# Fitting an antibody to an acidic surface on an ArsR/SmtB regulator

A protein surface crowded with glutamates poses a chemical problem: their carboxylates are comfortable in water, and a binder that covers them must compensate for the water it displaces. Here an antibody Fv faced such a site, interspersed with basic and nonpolar side chains, on a Paenibacillus metalloregulator of the ArsR/SmtB transcription factor family. All structures and binding outcomes were predictions, with no measurements behind them.

Target sequence: MKILLTLEKTANIFKLMGDKNRLTILCLLREKELCVCEIVDFLQTSQSNISQHMRKLKDGGLVKESKRGQWVHYSLTEEFEYFNELIDTLPADIKKDLDQLKPKCTC

Starting antibody: VH: QVQLVQSGAEVKKPGSSVKVSCKASGGLFSSYTISWVRQAPGQGLEWMGGINLYHGTTNYAQKFQGRVTITADESTSTAYMELSSLRSEDTAVYYCARARPYSPFLFKIWGQGTMVTVSS VL: DIQMTQSPSTLSASVGDRVTITCRASRDIEYKLAWYQQKPGKAPKLLIYLANVLQSGVPSRFSGSGSGTEFTLTISSLQPDDFATYYCQQMYSDTRATFGGGTKVEIK

Predicted complex (target, then binder):
């Protein structure tokens, strides 16, 4: 039987979510799929930095990739449902921030 | 917090159509999927179809393909299910239910249900 | 389509009993199964998702287990509030949901 979350796995996920950039990425992906360039534009940091964060999130089982034409898109995994109520308690309304930002790239 | 409020009960004649509404209150409408599930009297739950509210794409159960149309109006935060060519076996309670696109069949929030009665 | 078969269709039990309901999928659905409770005149209520994850606010006497094609819902000590109909539902498909036929838990 596959155990979705052990205490050890949960602790590792909290370590991943304890980074401001990774937490922001997860909040954005709650609202829609994003490609790497949209994430770079939103977070205003280097592509190499974002790529490292995305690798950590993917390895931690929180995001998945898919190709859509020429672009890699990221989305949350179903396992993220386990954390949605926690994210709902956060004081900042990232959804309004996402709706107001217009990334320069399109994918 | 988030509620799905459906339109009222309807009585219809065979051969006609019905359009049931599902208004979402609270939250960003476009971030979700809406599914429609029906339940005939004394019977189980039957998924009919759903819509991804961000992309506008729909999926229908094969049984209802060609008779059901699911639409949404973002400006009013309302999803609609229209069932055509009604027959007596379409008598049922019709529910809408909300999920996230990354878990589109995890129905955490349900509407109150709409009774549709088909009789001559 | 993925067919979901529940058993039993009806179950009589007393308060305090351990109740087990079985759900069988027509193909491997991994852990992607949900359980709902429904009382007469009410919408279904999510109890368990991803086979064994308890929804917030659901009492700990409810538990789920299984993977692949066979799944169980267990109520460790049946309470008066638990007399209801229970449905399993596969969440494996990306395009379709399928419910089991339901299990009505009645007072003995």

H: and L: mark the antibody's heavy and light chains, and unprefixed residues belong to the target. Numbering is sequential along each chain, rather than following an antibody scheme. Each step modified the running best, initially the starting antibody.

## Step 1: H:p.Arg100Gly and L:p.Leu50Tyr

In CDR-H3, H:Arg100 formed a salt bridge with Glu31 and hydrogen-bonded to the backbone of Arg30, despite their like charges. L:Leu50, in CDR-L2, grazed Leu4 and Glu78.

The predicted effect on binding, judged against the running best, was a large reduction. No reliable pose emerged. Losing the arginine's bonds may have mattered, but neither substitution was tested alone.

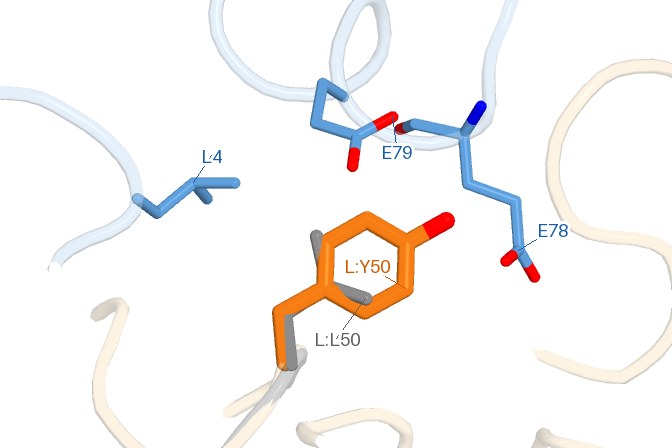
L:p.Leu50Tyr overlaid on the earlier pose, with the old side chain gray, the new one orange, and target residues Leu4, Glu78 and Glu79 blue. Only one of the repeated predictions is pictured each time, with dashes for its possible hydrogen bonds; the text counts only contacts that most of the models share.

## Step 2: L:p.Tyr31Glu

L:Tyr31, in CDR-L1, only brushed Met1. In summary, the prediction for glutamate here was a major setback. The antibody could not be placed with confidence, possibly because the acidic site repelled the added carboxylate.

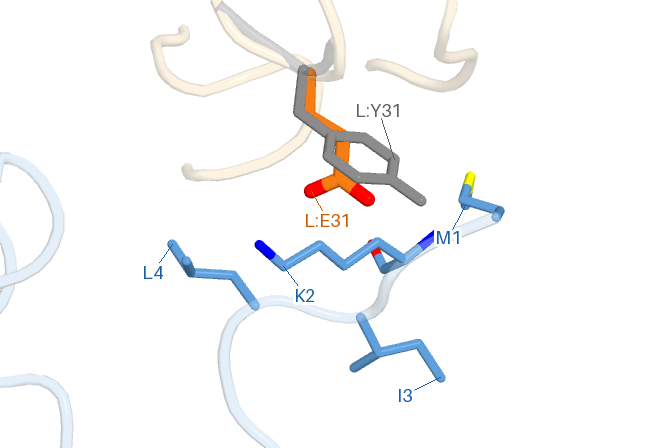
L:p.Tyr31Glu on the earlier pose, with Met1, Lys2, Ile3 and Leu4.

## Step 3: L:p.Tyr49His

The framework residue L:Tyr49 lightly touched Glu81. As far as predicted binding went, histidine was strongly detrimental. The pose became uncertain, which the faint original contact did not explain.

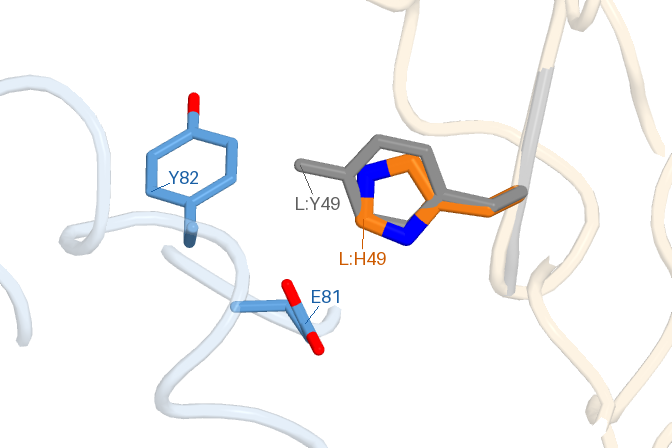
L:p.Tyr49His on the earlier pose, with Glu81 and Tyr82.

## Step 4: H:p.Tyr102His and L:p.Leu50Pro

H:Tyr102, in CDR-H3, rested against Leu76 and Glu81 and hydrogen-bonded to Asn84, while L:Leu50 skimmed Leu4 and Glu78.

Placed in the running best, the pair shifted modelled binding very unfavorably. No dependable complex resulted. The smaller ring may have lost packing, or proline may have distorted CDR-L2.

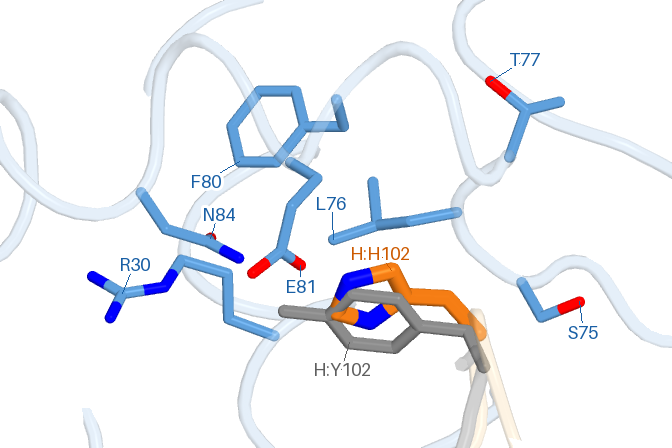
H:p.Tyr102His, with Arg30, Leu76, Glu81 and Asn84.

## Step 5: H:p.Ser30Arg and L:p.Leu50Phe

H:Ser30, in CDR-H1, had no lasting target contact, and L:Leu50 barely reached Leu4 and Glu78.

The effect on predicted binding was an improvement, and both substitutions were carried forward. L:Phe50 lay against Glu78, Glu81 and Tyr82, and L:Tyr31 gained a hydrogen bond to Glu78. The broad ring probably filled space better, although H:Arg30, still without a steady partner, could have added long-range attraction.

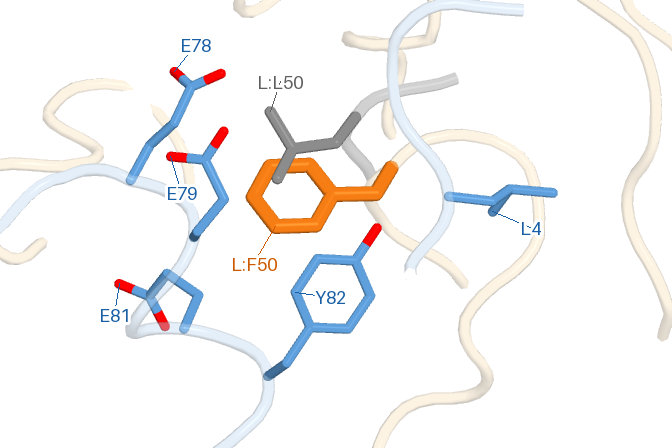
L:p.Leu50Phe, with Glu78, Glu81 and Tyr82.

## Step 6: H:p.Tyr54Ile and L:p.Phe50Tyr

H:Tyr54, in CDR-H2, leaned on Lys32, while L:Phe50 covered Glu78, Glu81 and Tyr82.

The computed result amounted to a large setback, with no trustworthy pose. The added hydroxyl may have fitted poorly, or isoleucine may have been an inadequate replacement for the ring beside Lys32.

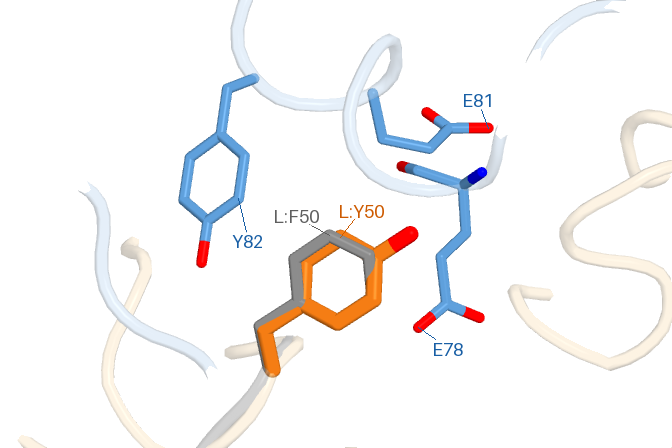
L:p.Phe50Tyr on the earlier pose, with Glu78, Glu81 and Tyr82.

## Step 7: H:p.Gly27Thr and H:p.Arg100Leu

H:Gly27, in CDR-H1, grazed Lys95. H:Arg100 hydrogen-bonded to the backbone of Arg30, close to that residue's positive charge.

For predicted binding, the pair was highly detrimental, and the pose was unresolved. Leucine's side chain could not donate that hydrogen bond, a plausible cause, though replacing glycine might also have strained CDR-H1.

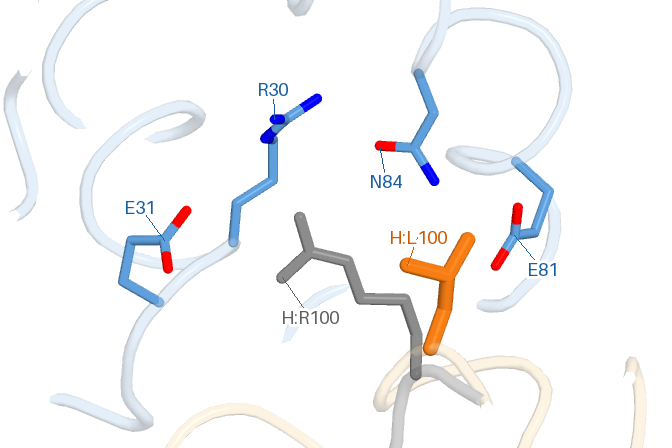
H:p.Arg100Leu on the earlier pose, with Arg30, Glu31, Glu81 and Asn84.

## Step 8: H:p.Ser31Asp

H:Ser31, in CDR-H1, nestled against Glu31 and hydrogen-bonded to both its backbone and its side chain.

In the running best, aspartate shifted predicted binding sharply for the worse. The pose moved, and H:Asp31 touched Glu31 and Lys32 without those bonds. Exchanging a hydroxyl donor for a negative charge beside glutamate was the likely problem.

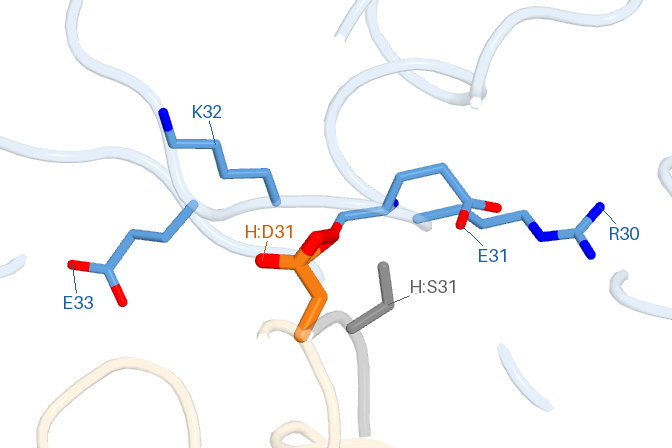
H:p.Ser31Asp, with Arg30, Glu31, Lys32 and Glu33.

## Step 9: H:p.Ser31Asp and L:p.Tyr49Leu

H:Ser31 held Glu31 through hydrogen bonds, and L:Tyr49 brushed Glu81.

Against the running best, the effect was a large reduction in expected binding. No convincing pose remained. Aspartate had already fared badly alone, so leucine's contribution could not be judged.

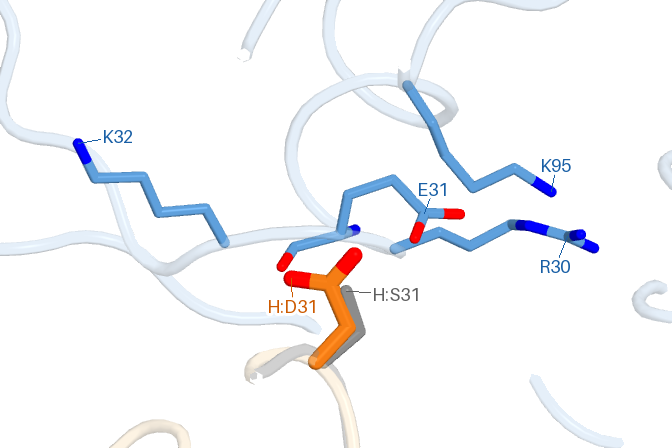
H:p.Ser31Asp on the earlier pose, with Arg30, Glu31, Lys32 and Lys95.

## Step 10: L:p.Met91Lys

L:Met91, in CDR-L3, made no consistent target contact. The prediction for lysine was, in short, an improvement, and it joined the running best.

L:Lys91 formed a salt bridge with Glu78, while the L:Tyr31 hydrogen bond moved from Glu78 to Glu79. A long, positively charged side chain apparently put an idle position to work.

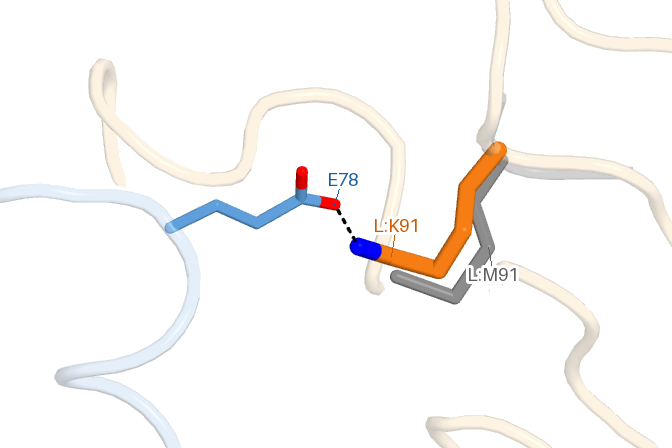
L:p.Met91Lys, with Glu78.

## Step 11: H:p.Leu28Arg and L:p.Lys91Arg

H:Leu28, in CDR-H1, made glancing contact with Glu31, Lys95 and Asp99, while L:Lys91 paired with Glu78.

As far as modelled binding went, the pair was beneficial, and both were kept. H:Arg28 formed a salt bridge with Asp99 and hydrogen-bonded to the Glu31 backbone, while L:Arg91 preserved the Glu78 bridge. H:Tyr102 gained packing against Asn84, and H:Ser103 a hydrogen bond to Glu81.

In exchange, hydrogen bonds from H:Tyr54 to Lys32 and from L:Tyr31 to Glu79 disappeared, as did packing between L:Lys32 and Glu78. The new bonds plausibly outweighed these losses, but neither arginine could be credited alone.

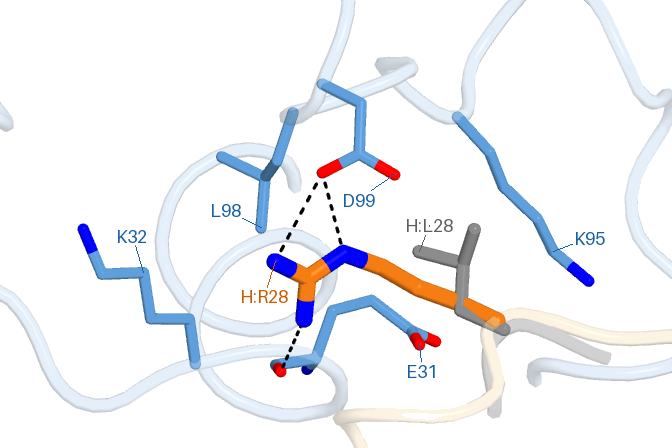
H:p.Leu28Arg, with Glu31, Lys95 and Asp99.

## Step 12: L:p.Phe50Arg and L:p.Arg91Thr

L:Phe50 now sat against Ile3, Glu78 and Glu81, and L:Arg91 bridged to Glu78.

Introduced into the running best, these substitutions moved predicted binding steeply downward, leaving no reliable pose. A new positive charge apparently could not offset losing both the ring and the existing salt bridge.

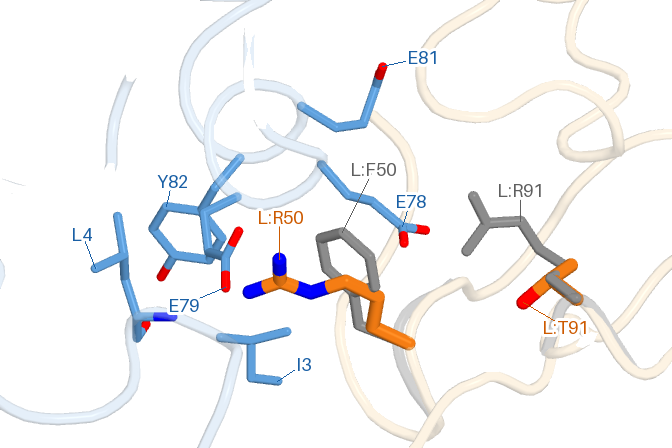
L:p.Phe50Arg and L:p.Arg91Thr on the earlier pose, with Ile3, Glu78, Glu81 and Tyr82.

## Step 13: H:p.Ser103Pro

H:Ser103, in CDR-H3, touched and hydrogen-bonded to Glu81. The effect of proline on computed binding was a large reduction.

H:Pro103 kept only the packing. H:Arg28 and H:Ser31 lost their bonds to the Glu31 backbone, and H:Tyr102 traded Arg30 for Lys32. New salt bridges, from H:Arg28 to Glu31 and H:Arg100 to Asp88, did not compensate. Besides removing the hydroxyl, proline probably reshaped the loop.

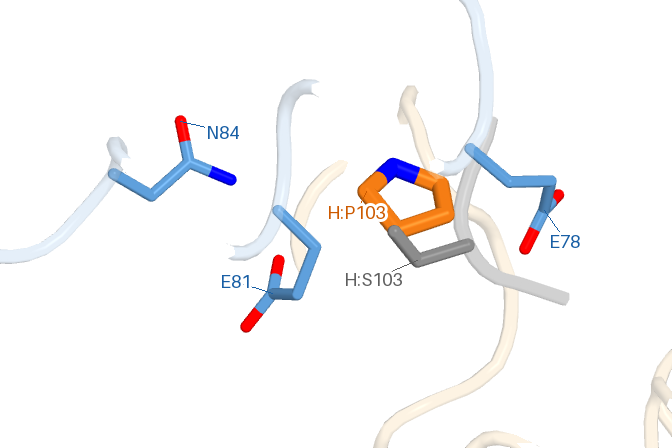
H:p.Ser103Pro, with Glu78, Glu81 and Asn84.

## Step 14: H:p.Arg28Ser and H:p.Tyr54His

H:Arg28 engaged Asp99 and the Glu31 backbone, while H:Tyr54 rested on Lys32.

Overall, the prediction was a setback. H:His54 still lay against Lys32, but H:Ser28 scarcely reached Glu31. Losing the arginine's bonds seemed the likelier cause, although it was not isolated.

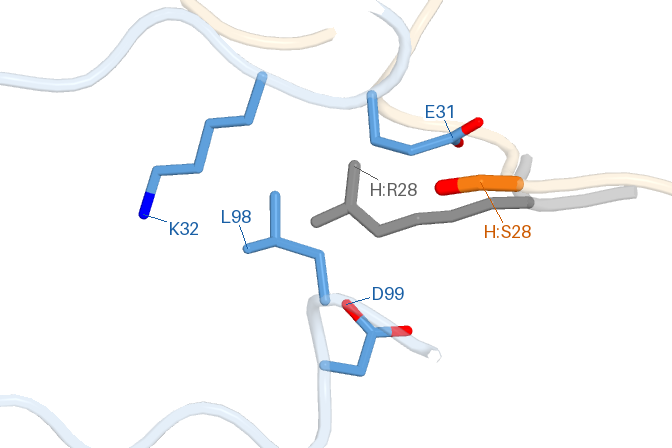
H:p.Arg28Ser, with Glu31, Lys32, Leu98 and Asp99.

## Step 15: L:p.Glu30Gln and L:p.Ser56Glu

L:Glu30, in CDR-L1, had no steady target partner, and L:Ser56, in CDR-L2, skimmed Glu85.

For expected binding, the pair was strongly detrimental. L:Gln30 remained unengaged. L:Glu56 pressed against Glu85 and hydrogen-bonded to it through its own backbone, while L:Gln55 lost its bond to Glu85. H:His55 gained contact with Arg68, and H:Tyr102 a backbone-to-backbone hydrogen bond with Glu78. Repulsion between the adjacent carboxylates may have outweighed these additions.

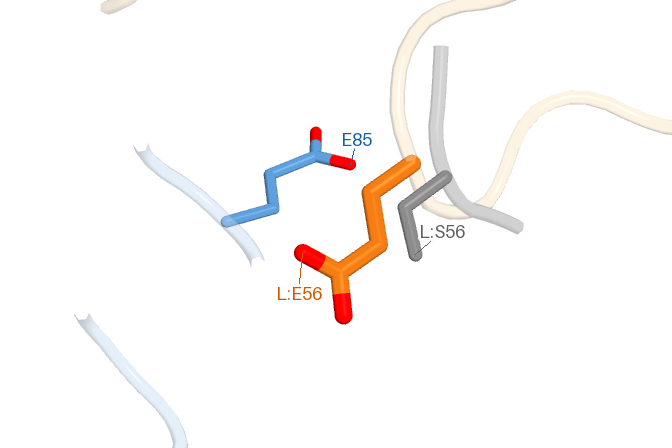
L:p.Ser56Glu, with Glu85.

## Step 16: L:p.Phe50Tyr and L:p.Arg91Trp

L:Phe50 contacted Ile3, Glu78 and Glu81, and L:Arg91 paired with Glu78.

Placed in the running best, the substitutions shifted predicted binding very unfavorably, and no pose was dependable. Tryptophan's bulk and lack of charge, tyrosine's hydroxyl, or both could have been responsible.

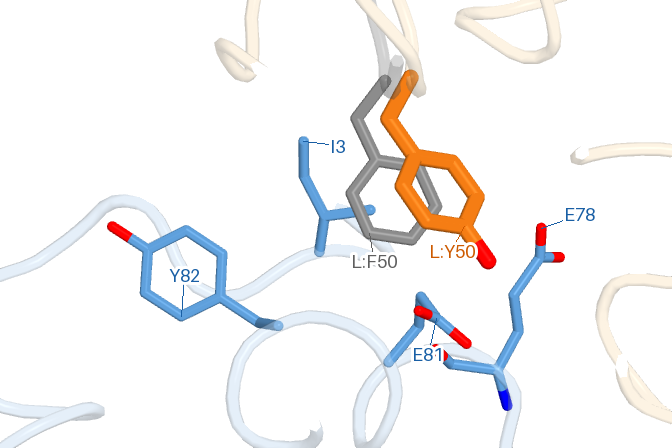
L:p.Phe50Tyr on the earlier pose, with Ile3, Glu78, Glu81 and Tyr82.

## The resulting antibody

The overall best came from step 11 and was predicted to bind far better than the start. It carried H:p.Leu28Arg, H:p.Ser30Arg, L:p.Leu50Phe and L:p.Met91Arg.

Final antibody: VH: QVQLVQSGAEVKKPGSSVKVSCKASGGRFRSYTISWVRQAPGQGLEWMGGINLYHGTTNYAQKFQGRVTITADESTSTAYMELSSLRSEDTAVYYCARARPYSPFLFKIWGQGTMVTVSS VL: DIQMTQSPSTLSASVGDRVTITCRASRDIEYKLAWYQQKPGKAPKLLIYFANVLQSGVPSRFSGSGSGTEFTLTISSLQPDDFATYYCQQRYSDTRATFGGGTKVEIK

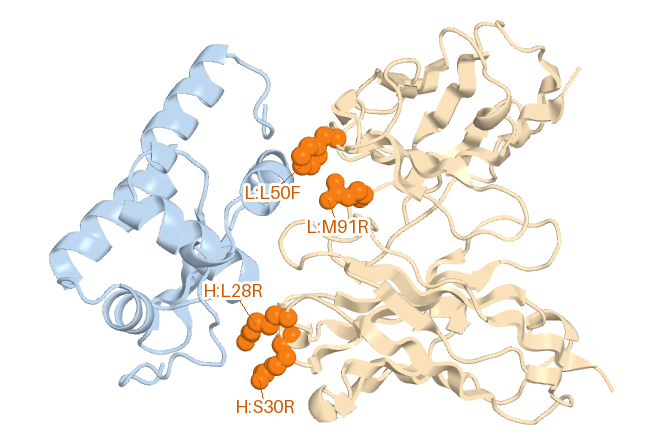
The final complex, with the target pale blue, the antibody pale orange, and side chains that differ from the start as orange spheres.

## What the target favored

The predictions favored long, positive side chains within reach of carboxylates: H:Arg28 at Asp99, H:Arg100 at Glu31, and lysine or arginine at L:91 beside Glu78. Untested positions fitted this pattern, with H:Lys108 bridging to Glu81 and Glu85, and L:Lys32 to Glu78.

They also favored small hydrogen-bond donors, H:Ser31 at Glu31 and H:Ser103 at Glu81. Aromatic rings supplied much of the packing: L:Phe50 against Ile3, Glu78 and Glu81, L:Tyr49 against Glu81, H:Tyr54 against Lys32, and H:Tyr102 against Arg30, Leu76 and Asn84.

The predictions disfavored new acidic side chains at the interface, proline at H:103 and histidine at L:49. Every design with tyrosine, proline or arginine at L:50 also fared badly, though always alongside another substitution. The favored binder gained positive charge while keeping its aromatic packing and serine hydrogen bonds.